# Side-chain chemistry of a minibinder against a DUF6922 protein

A surface that mixes nonpolar and charged groups asks two things of a binder: it must cover the former without stranding the latter away from water and without a partner. The site considered here, on a bacterial DUF6922 domain-containing protein, places aromatic and aliphatic helical residues beside a turn rich in charge. The binder is a helical miniprotein of 65 residues.

Target sequence: MNNASQIILYNIFMTLPLFVAQYFWGDNLQEINLEKHAKYIAQTLLERGDTEALNWLFSVFPKQVIKKNLPDLKMSKKSTHFWKIYLS

Starting binder: QSAMEQSMEFLSEFRRKAIEKGLSYEEIEEDANWLWLRAKRAILKEAGLLEEAEETQAEEEEDIN

A model of the two together, with the target as the first chain:
Amino acid sequence: MNNASQIILYNIFMTLPLFVAQYFWGDNLQEINLEKHAKYIAQTLLERGDTEALNWLFSVFPKQVIKKNLPDLKMSKKSTHFWKIYLS
Amino acid sequence: QSAMEQSMEFLSEFRRKAIEKGLSYEEIEEDANWLWLRAKRAILKEAGLLEEAEETQAEEEEDIN
């Protein structure tokens, strides 16, 4: 049994389900988490995630939050255009 | 929820919003097709009808002579 600090650290590293984590190539998954990397996680999944990963994304971030931050995300013009309309 | 159902929900909502915003049907179809190509791969993979090599057909030349 892990102590509370190790459980918290494990949850931080494993905040991404495996069906989501597959899209983060070359990243240090142990350091990726929703609090520090929300925009990075969102832009990666909006750009190349499948629909299961996208449903997860919208389950952890309200659509209005993603909509407000959409201009700050680094992704293709096609992705930005699609999601700008989808989230309008 | 299956990959097909998830994809249809995303596309249906996109089309509804695009129509409300007055986009031309050409814009709507181009953008819907973009997501459909991503979703089609997942749908076919779930059905056992897709090889991994087809994952890049939308973005790369697939022609290896």
């Amino acid at each position: 049994m892990n102590n509370a600090s190790q459980i918290i650290l494990y949850n931080i590293f494993m905040t991404l389900p495996l069906f989501v984590a597959q899209y983060f190539w070359g990243d240090n998954l142990q350091e990726i988490n929703l609090e520090k990397h929300a925009k990075y996680i969102a832009q990666t999944l909006l750009e190349r995630g499948d629909t299961e990963a996208l449903n997860w994304l919208f389950s952890v971030f309200p659509k209005q939050v993603i909509k407000k931050n959409l201009p700050d995300l680094k992704m293709s013009k096609k992705s930005t255009h699609f999601w700008k309309i989808y989230l309008s | 929820q299956s990959a097909m159902e998830q994809s249809m929900e995303f596309l249906s909502e996109f089309r509804r919003k695009a129509i409300e915003k007055g986009l031309s049907y050409e814009e709507i179809e181009e953008d819907a097709n973009w997501l459909w190509l991503r979703a089609k791969r997942a749908i076919l993979k779930e059905a056992g009808l897709l090889e991994e090599a087809e994952e890049t057909q939308a973005e790369e030349e697939e022609d290896i002579n």

All structures and binding effects described here are model predictions, not experimental observations. Each step is made on, and compared with, the best design so far.

## 1. Position 38

Changing R to H at position 38 is predicted to impair binding. From the binder's second helix, R38 lies against target R48 and hydrogen-bonds to the backbone of target L45, L46 and G49. The variant cannot be placed reliably, but histidine is probably too short to reach those groups.

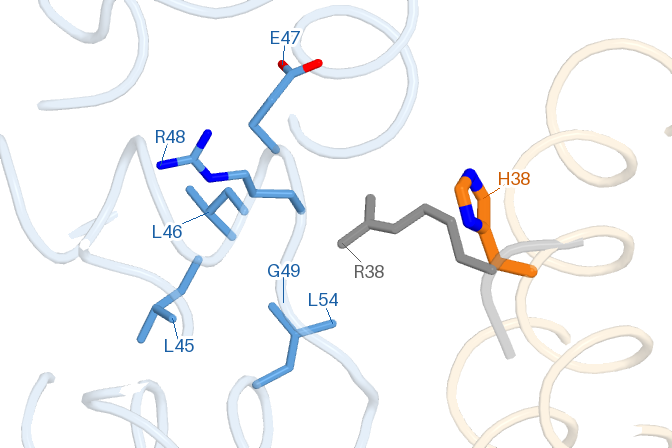
R (gray) to H (orange) at binder position 38, with target L45, L46, R48 and G49 in blue. Throughout, dashed lines are the polar contacts of just the one model drawn; some don't hold up in repeat predictions, and the text doesn't count them.

## 2. Positions 18 and 23

Together, A to M at position 18 and L to F at position 23 score far below the start. Binder A18 grazes target I85, while L23, in the following loop, rests against it. Larger residues may crowd this spot, although the variant has no dependable pose and neither change can be blamed alone.

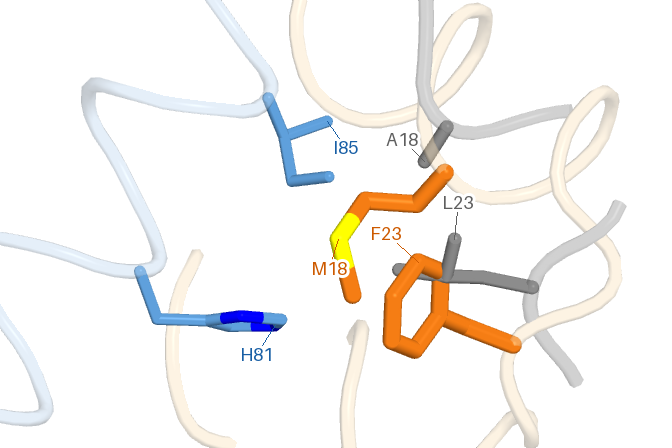
A to M at position 18 and L to F at position 23, with target H81 and I85.

## 3. Position 13

With E to Y at position 13, computed binding holds about level. Either side chain lies against target Y86 from the first helix, and binder K21 now meets target S88. The added ring brings no evident advantage, so glutamate stays.

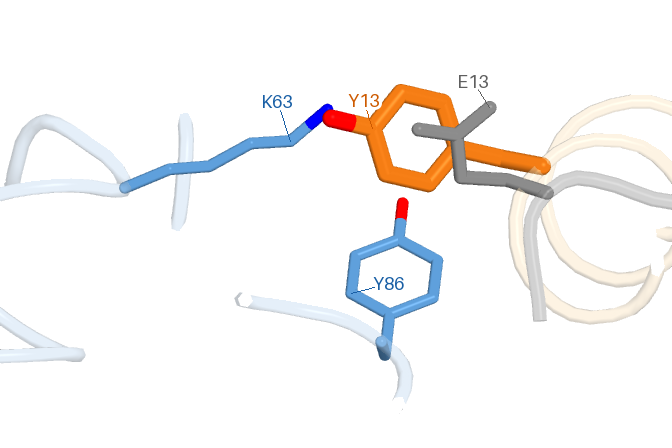
E to Y at position 13, with target K63 and Y86.

## 4. Position 42

The change of A to I at position 42 comes out behind in the prediction. Both residues touch target D50 from the second helix, but the variant also has binder E46 close to that aspartate. Repulsion between the carboxylates, or nonpolar bulk beside a charge, may explain the loss.

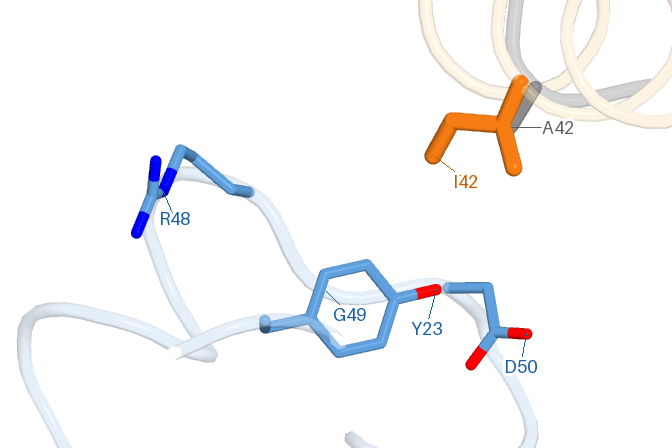
A to I at position 42, the old binder overlaid on the new pose, with target Y23, R48 and D50.

## 5. Position 17

Computed binding goes down with K to L at position 17. This first-helix lysine lies along target I85 and hydrogen-bonds to the backbone of target S88. Leucine's placement is uncertain, but its side chain cannot donate that bond, a plausible cause.

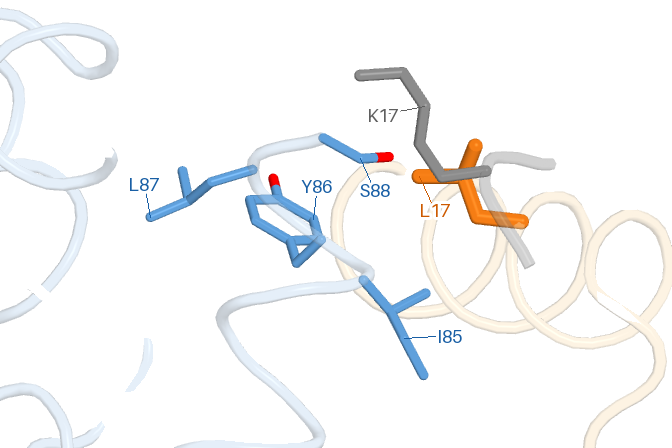
K to L at position 17, with target I85 through S88.

## 6. Positions 18 and 38

Pairing A to M at position 18 with R to I at position 38 leaves the design far behind in the prediction. No trustworthy pose results. Isoleucine cannot reproduce arginine's side-chain hydrogen bonds to the target backbone, and methionine may crowd target I85, but their effects are not separated.

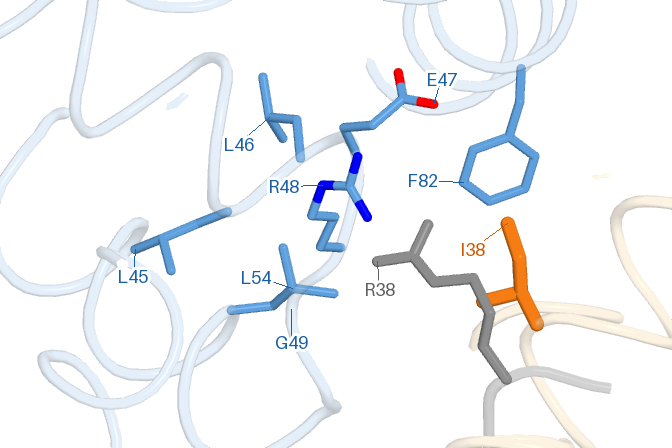
R to I at position 38, with target L45 through G49, L54 and F82.

## 7. Position 14

Changing F to Q at position 14 is predicted to impair binding severely. From the first helix, F14 nestles against target F82, I85 and Y86. Although the variant's geometry is unresolved, a polar amide is presumably a poor substitute for a ring covering this hydrophobic cluster.

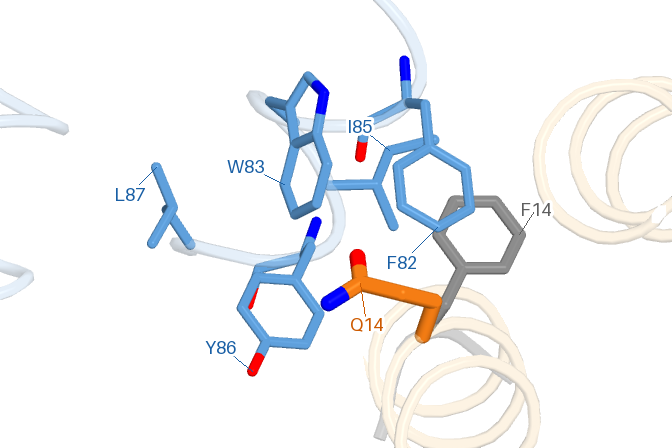
F to Q at position 14, overlaid on the earlier pose, with target F82, I85 and Y86.

## 8. Positions 10 and 31

The combination of F to I at position 10 and D to A at position 31 scores about level with the start, which remains the best design so far. In the first helix, I10 keeps target T51, W83 and Y86, trading L54, N55 and F58 for F82. In the second, A31 gives up a hydrogen bond to target H81 and only brushes target F82. The changes could be individually neutral or could offset each other.

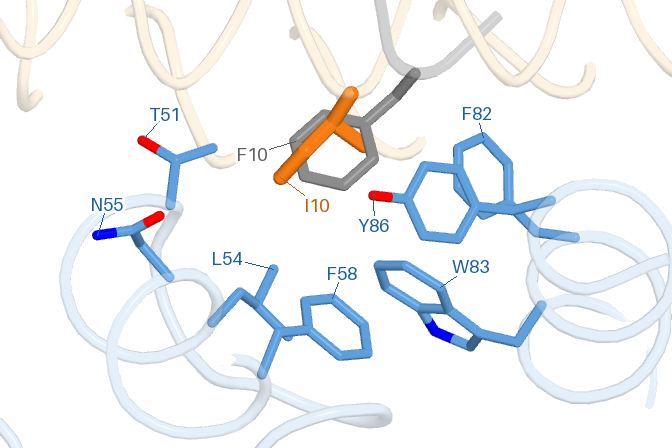
F to I at position 10, with target T51, L54, F58, F82, W83 and Y86.

## 9. Position 10

F to M at position 10 comes out ahead in the prediction and is carried forward. Methionine retains target L54, F58 and Y86 while releasing T51, N55 and W83, and binder S7 and L35 now reach target T51. A flexible nonpolar chain may let the helices settle more comfortably than the rigid ring does.

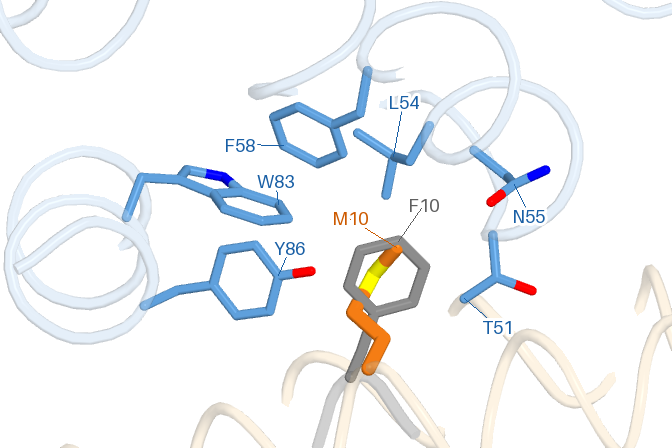
F to M at position 10, with target T51, L54, F58 and Y86.

## 10. Position 23

Changing L to I at position 23 makes little difference to predicted binding, and leucine stays. Both isomers rest on target I85, suggesting that this loop contact is insensitive to where the side chain branches.

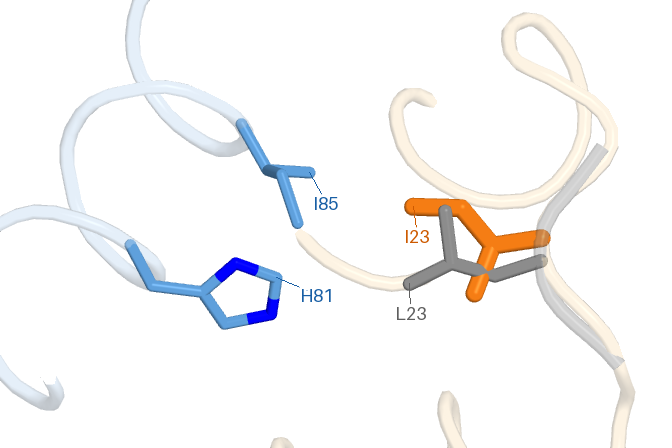
L to I at position 23, with target H81 and I85.

## 11. Position 38

Computed binding goes down sharply with R to S at position 38. The model finds no convincing arrangement for the variant. Serine can form hydrogen bonds, but it probably falls well short of the target backbone that arginine reaches.

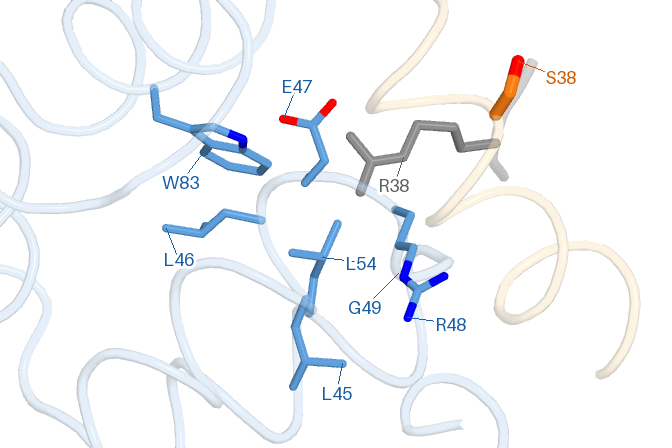
R to S at position 38, overlaid on the earlier pose, with target L45 through G49.

## 12. Position 13

E to N at position 13 roughly ties in the prediction and is not kept. Asparagine still touches target Y86, while binder M10, K17 and K21 gain contacts with target T51, S88 and I85, respectively. As with tyrosine, removing the negative charge appears to matter little.

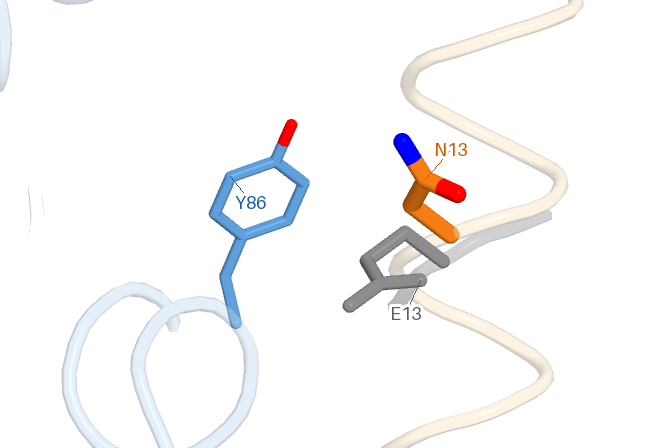
E to N at position 13, with target Y86.

## 13. Position 31

Changing D to G at position 31 is predicted to improve binding, and glycine joins M10 in the best design so far. The hydrogen bond to target H81 disappears, leaving only a glancing contact with target F82. Binder M10 exchanges target F58 for T51, binder L35 leaves T51, and binder K17 settles against target S88.

These contacts do not clearly explain the gain. Glycine usually destabilizes helices, but here it may permit a small, favorable adjustment of the interface.

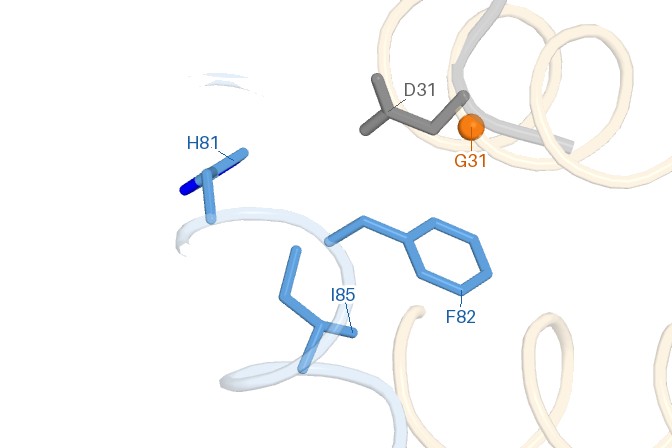
D to G at position 31, with target H81, F82 and I85.

## 14. Positions 21 and 60

With K to N at position 21 and E to I at position 60, the variant scores far above the best design so far, and both changes are kept. Binder K21 scarcely reaches target S88, whereas N21 hydrogen-bonds to it and touches target I85. In the third helix, E60 only skims target W25, whereas I60 lies against target R48, perhaps along its aliphatic stem.

Binder R38 also rearranges. It releases target L45, L46 and R48, bonds to the backbone of target E47, rests on target D50 and forms a main-chain hydrogen bond with target T51. Either change, or both, could account for the gain.

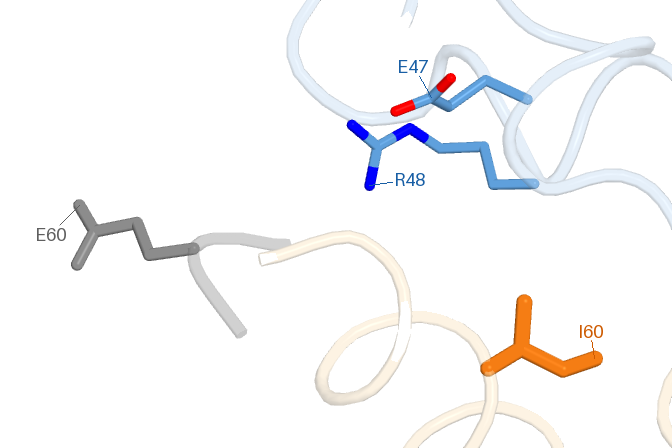
E to I at position 60, the old binder overlaid on the new pose, with target E47 and R48.

## 15. Position 64

Predicted binding is essentially unchanged by I to T at position 64, so isoleucine remains. Near the end of the third helix, I64 leans on target E47 and R48. Threonine loses R48 but keeps E47 and hydrogen-bonds to it, possibly an even exchange.

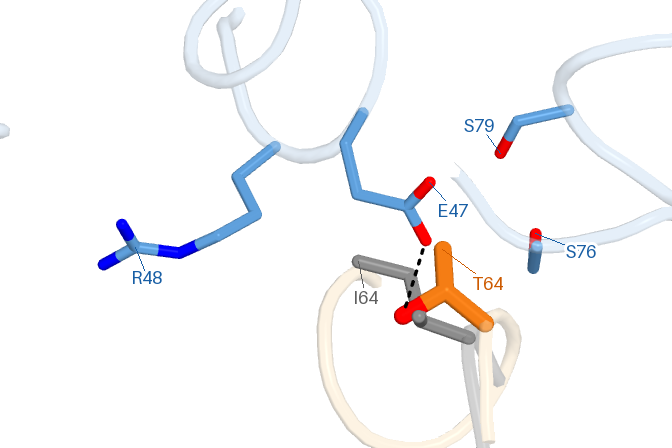
I to T at position 64, with target E47, R48, S76 and S79.

## 16. Position 64

I to W at position 64 scores on a par with the best design so far and is set aside. Tryptophan meets the same target residues, E47 and R48. Its larger surface finds no new partner, consistent with a tolerant position at the rim.

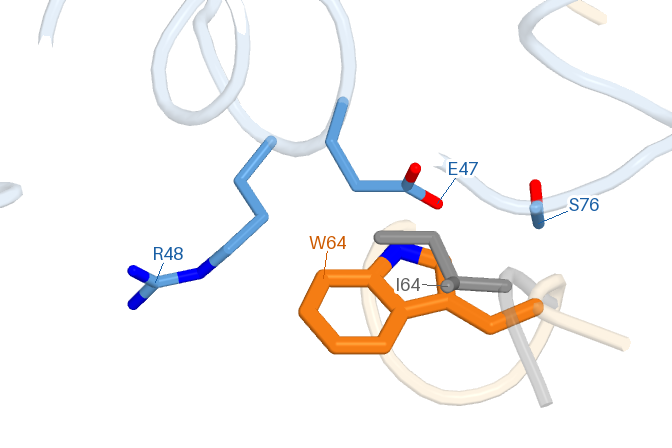
I to W at position 64, with target E47, R48 and S76.

## 17. Positions 42 and 63

Combining A to S at position 42 with D to E at position 63 leaves computed binding about where it was, and neither is retained. Serine adds hydrogen bonds to target D50 and T51 and to the backbone of target T51 and E52. Glutamate preserves the third helix's salt bridge to target K78 and also lies against it. The new bonds may merely repay the cost of displacing water.

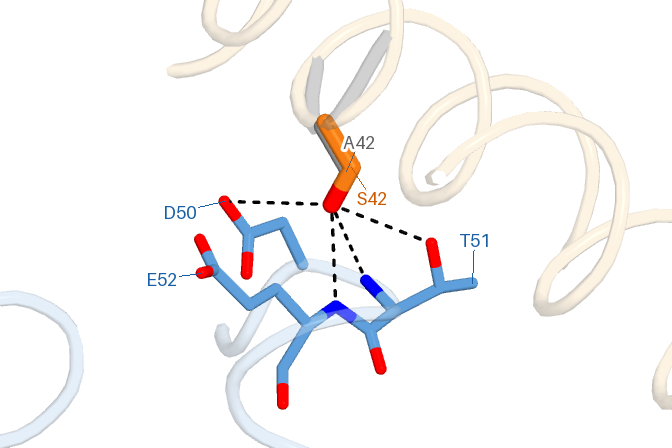
A to S at position 42, with target D50, T51 and E52.

## 18. Position 38

R to N at position 38 comes out far behind in the prediction. The contacts with target E47, D50 and T51 give way to a faint touch on G49, and the binder shifts. Binder S7 and M10 lose target T51, and binder F14 loses target Y86. New contacts from binder Q6, M10 and W34 to target T51, F82 and S79, respectively, evidently do not compensate. Like the other replacements here, asparagine lacks arginine's reach and dependable positive charge, which may hold the pose in place.

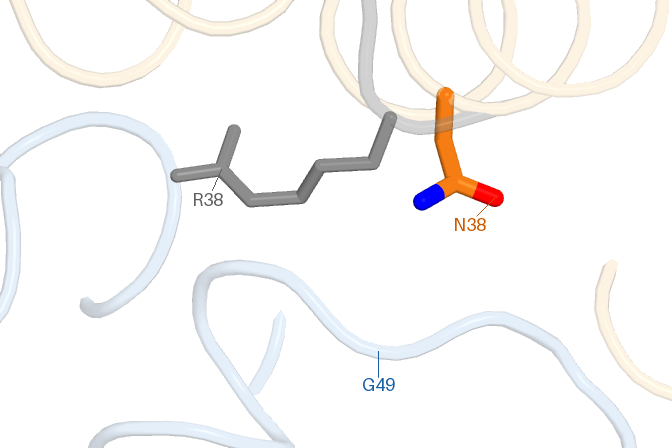
R to N at position 38, the old binder overlaid on the new pose, with target G49.

## 19. Position 35

Changing L to M at position 35 has no clear effect on computed binding, and leucine stays. From the second helix, methionine keeps target F82 and extends to L54 and W83. Binder M10 regains target F58, but binder F14 loses target Y86, so packing seems to be redistributed without net benefit.

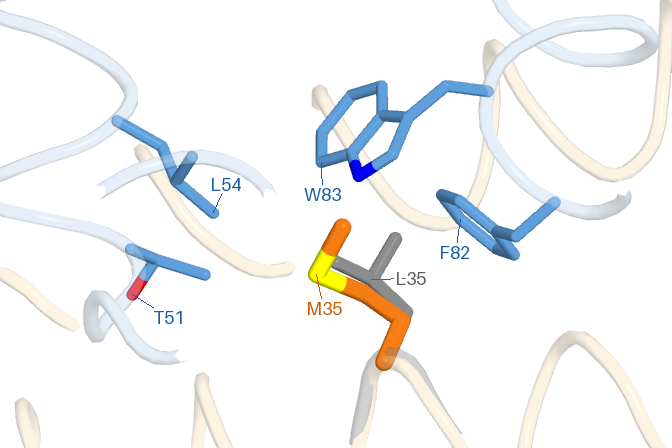
L to M at position 35, with target T51, L54, F82 and W83.

## The resulting design and what the target favors

The best design overall comes from step 14. It carries F to M at position 10, K to N at position 21, D to G at position 31 and E to I at position 60. It scores far above the start, and its interface is predicted with confidence.

Final binder: QSAMEQSMEMLSEFRRKAIENGLSYEEIEEGANWLWLRAKRAILKEAGLLEEAEETQAEIEEDIN

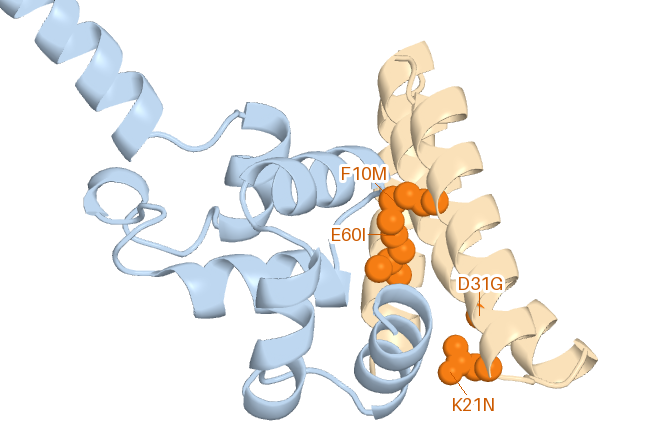
The final complex, with the target pale blue, the binder pale orange and the side chains that differ from the start as orange spheres.

On the target's hydrophobic helical face, the predictions favor an aromatic ring at binder position 14 and a flexible methionine at 10, with binder W34 and L35 also covering target F82. Near target I85 and S88, they favor a lysine at 17 that both packs and hydrogen-bonds, and accept leucine or isoleucine at 23. Glycine is preferred to aspartate at 31, while asparagine at 21 and isoleucine at 60 are supported only as a pair.

At the charged turn, the predictions favor arginine at binder position 38 over every alternative tried, and a small residue at 42. Modelled salt bridges surround them, linking binder R41 and K45 to target D50, binder E61 to target R48, and binder D63 to target K78, although their individual worth is untested. Binder positions 13 and 64 tolerate varied chemistry.

The changes to avoid, according to the predictions, are a shorter residue at 38, a polar amide at 14, a purely aliphatic one at 17, branched bulk at 42, and enlargement of 18 and 23 together.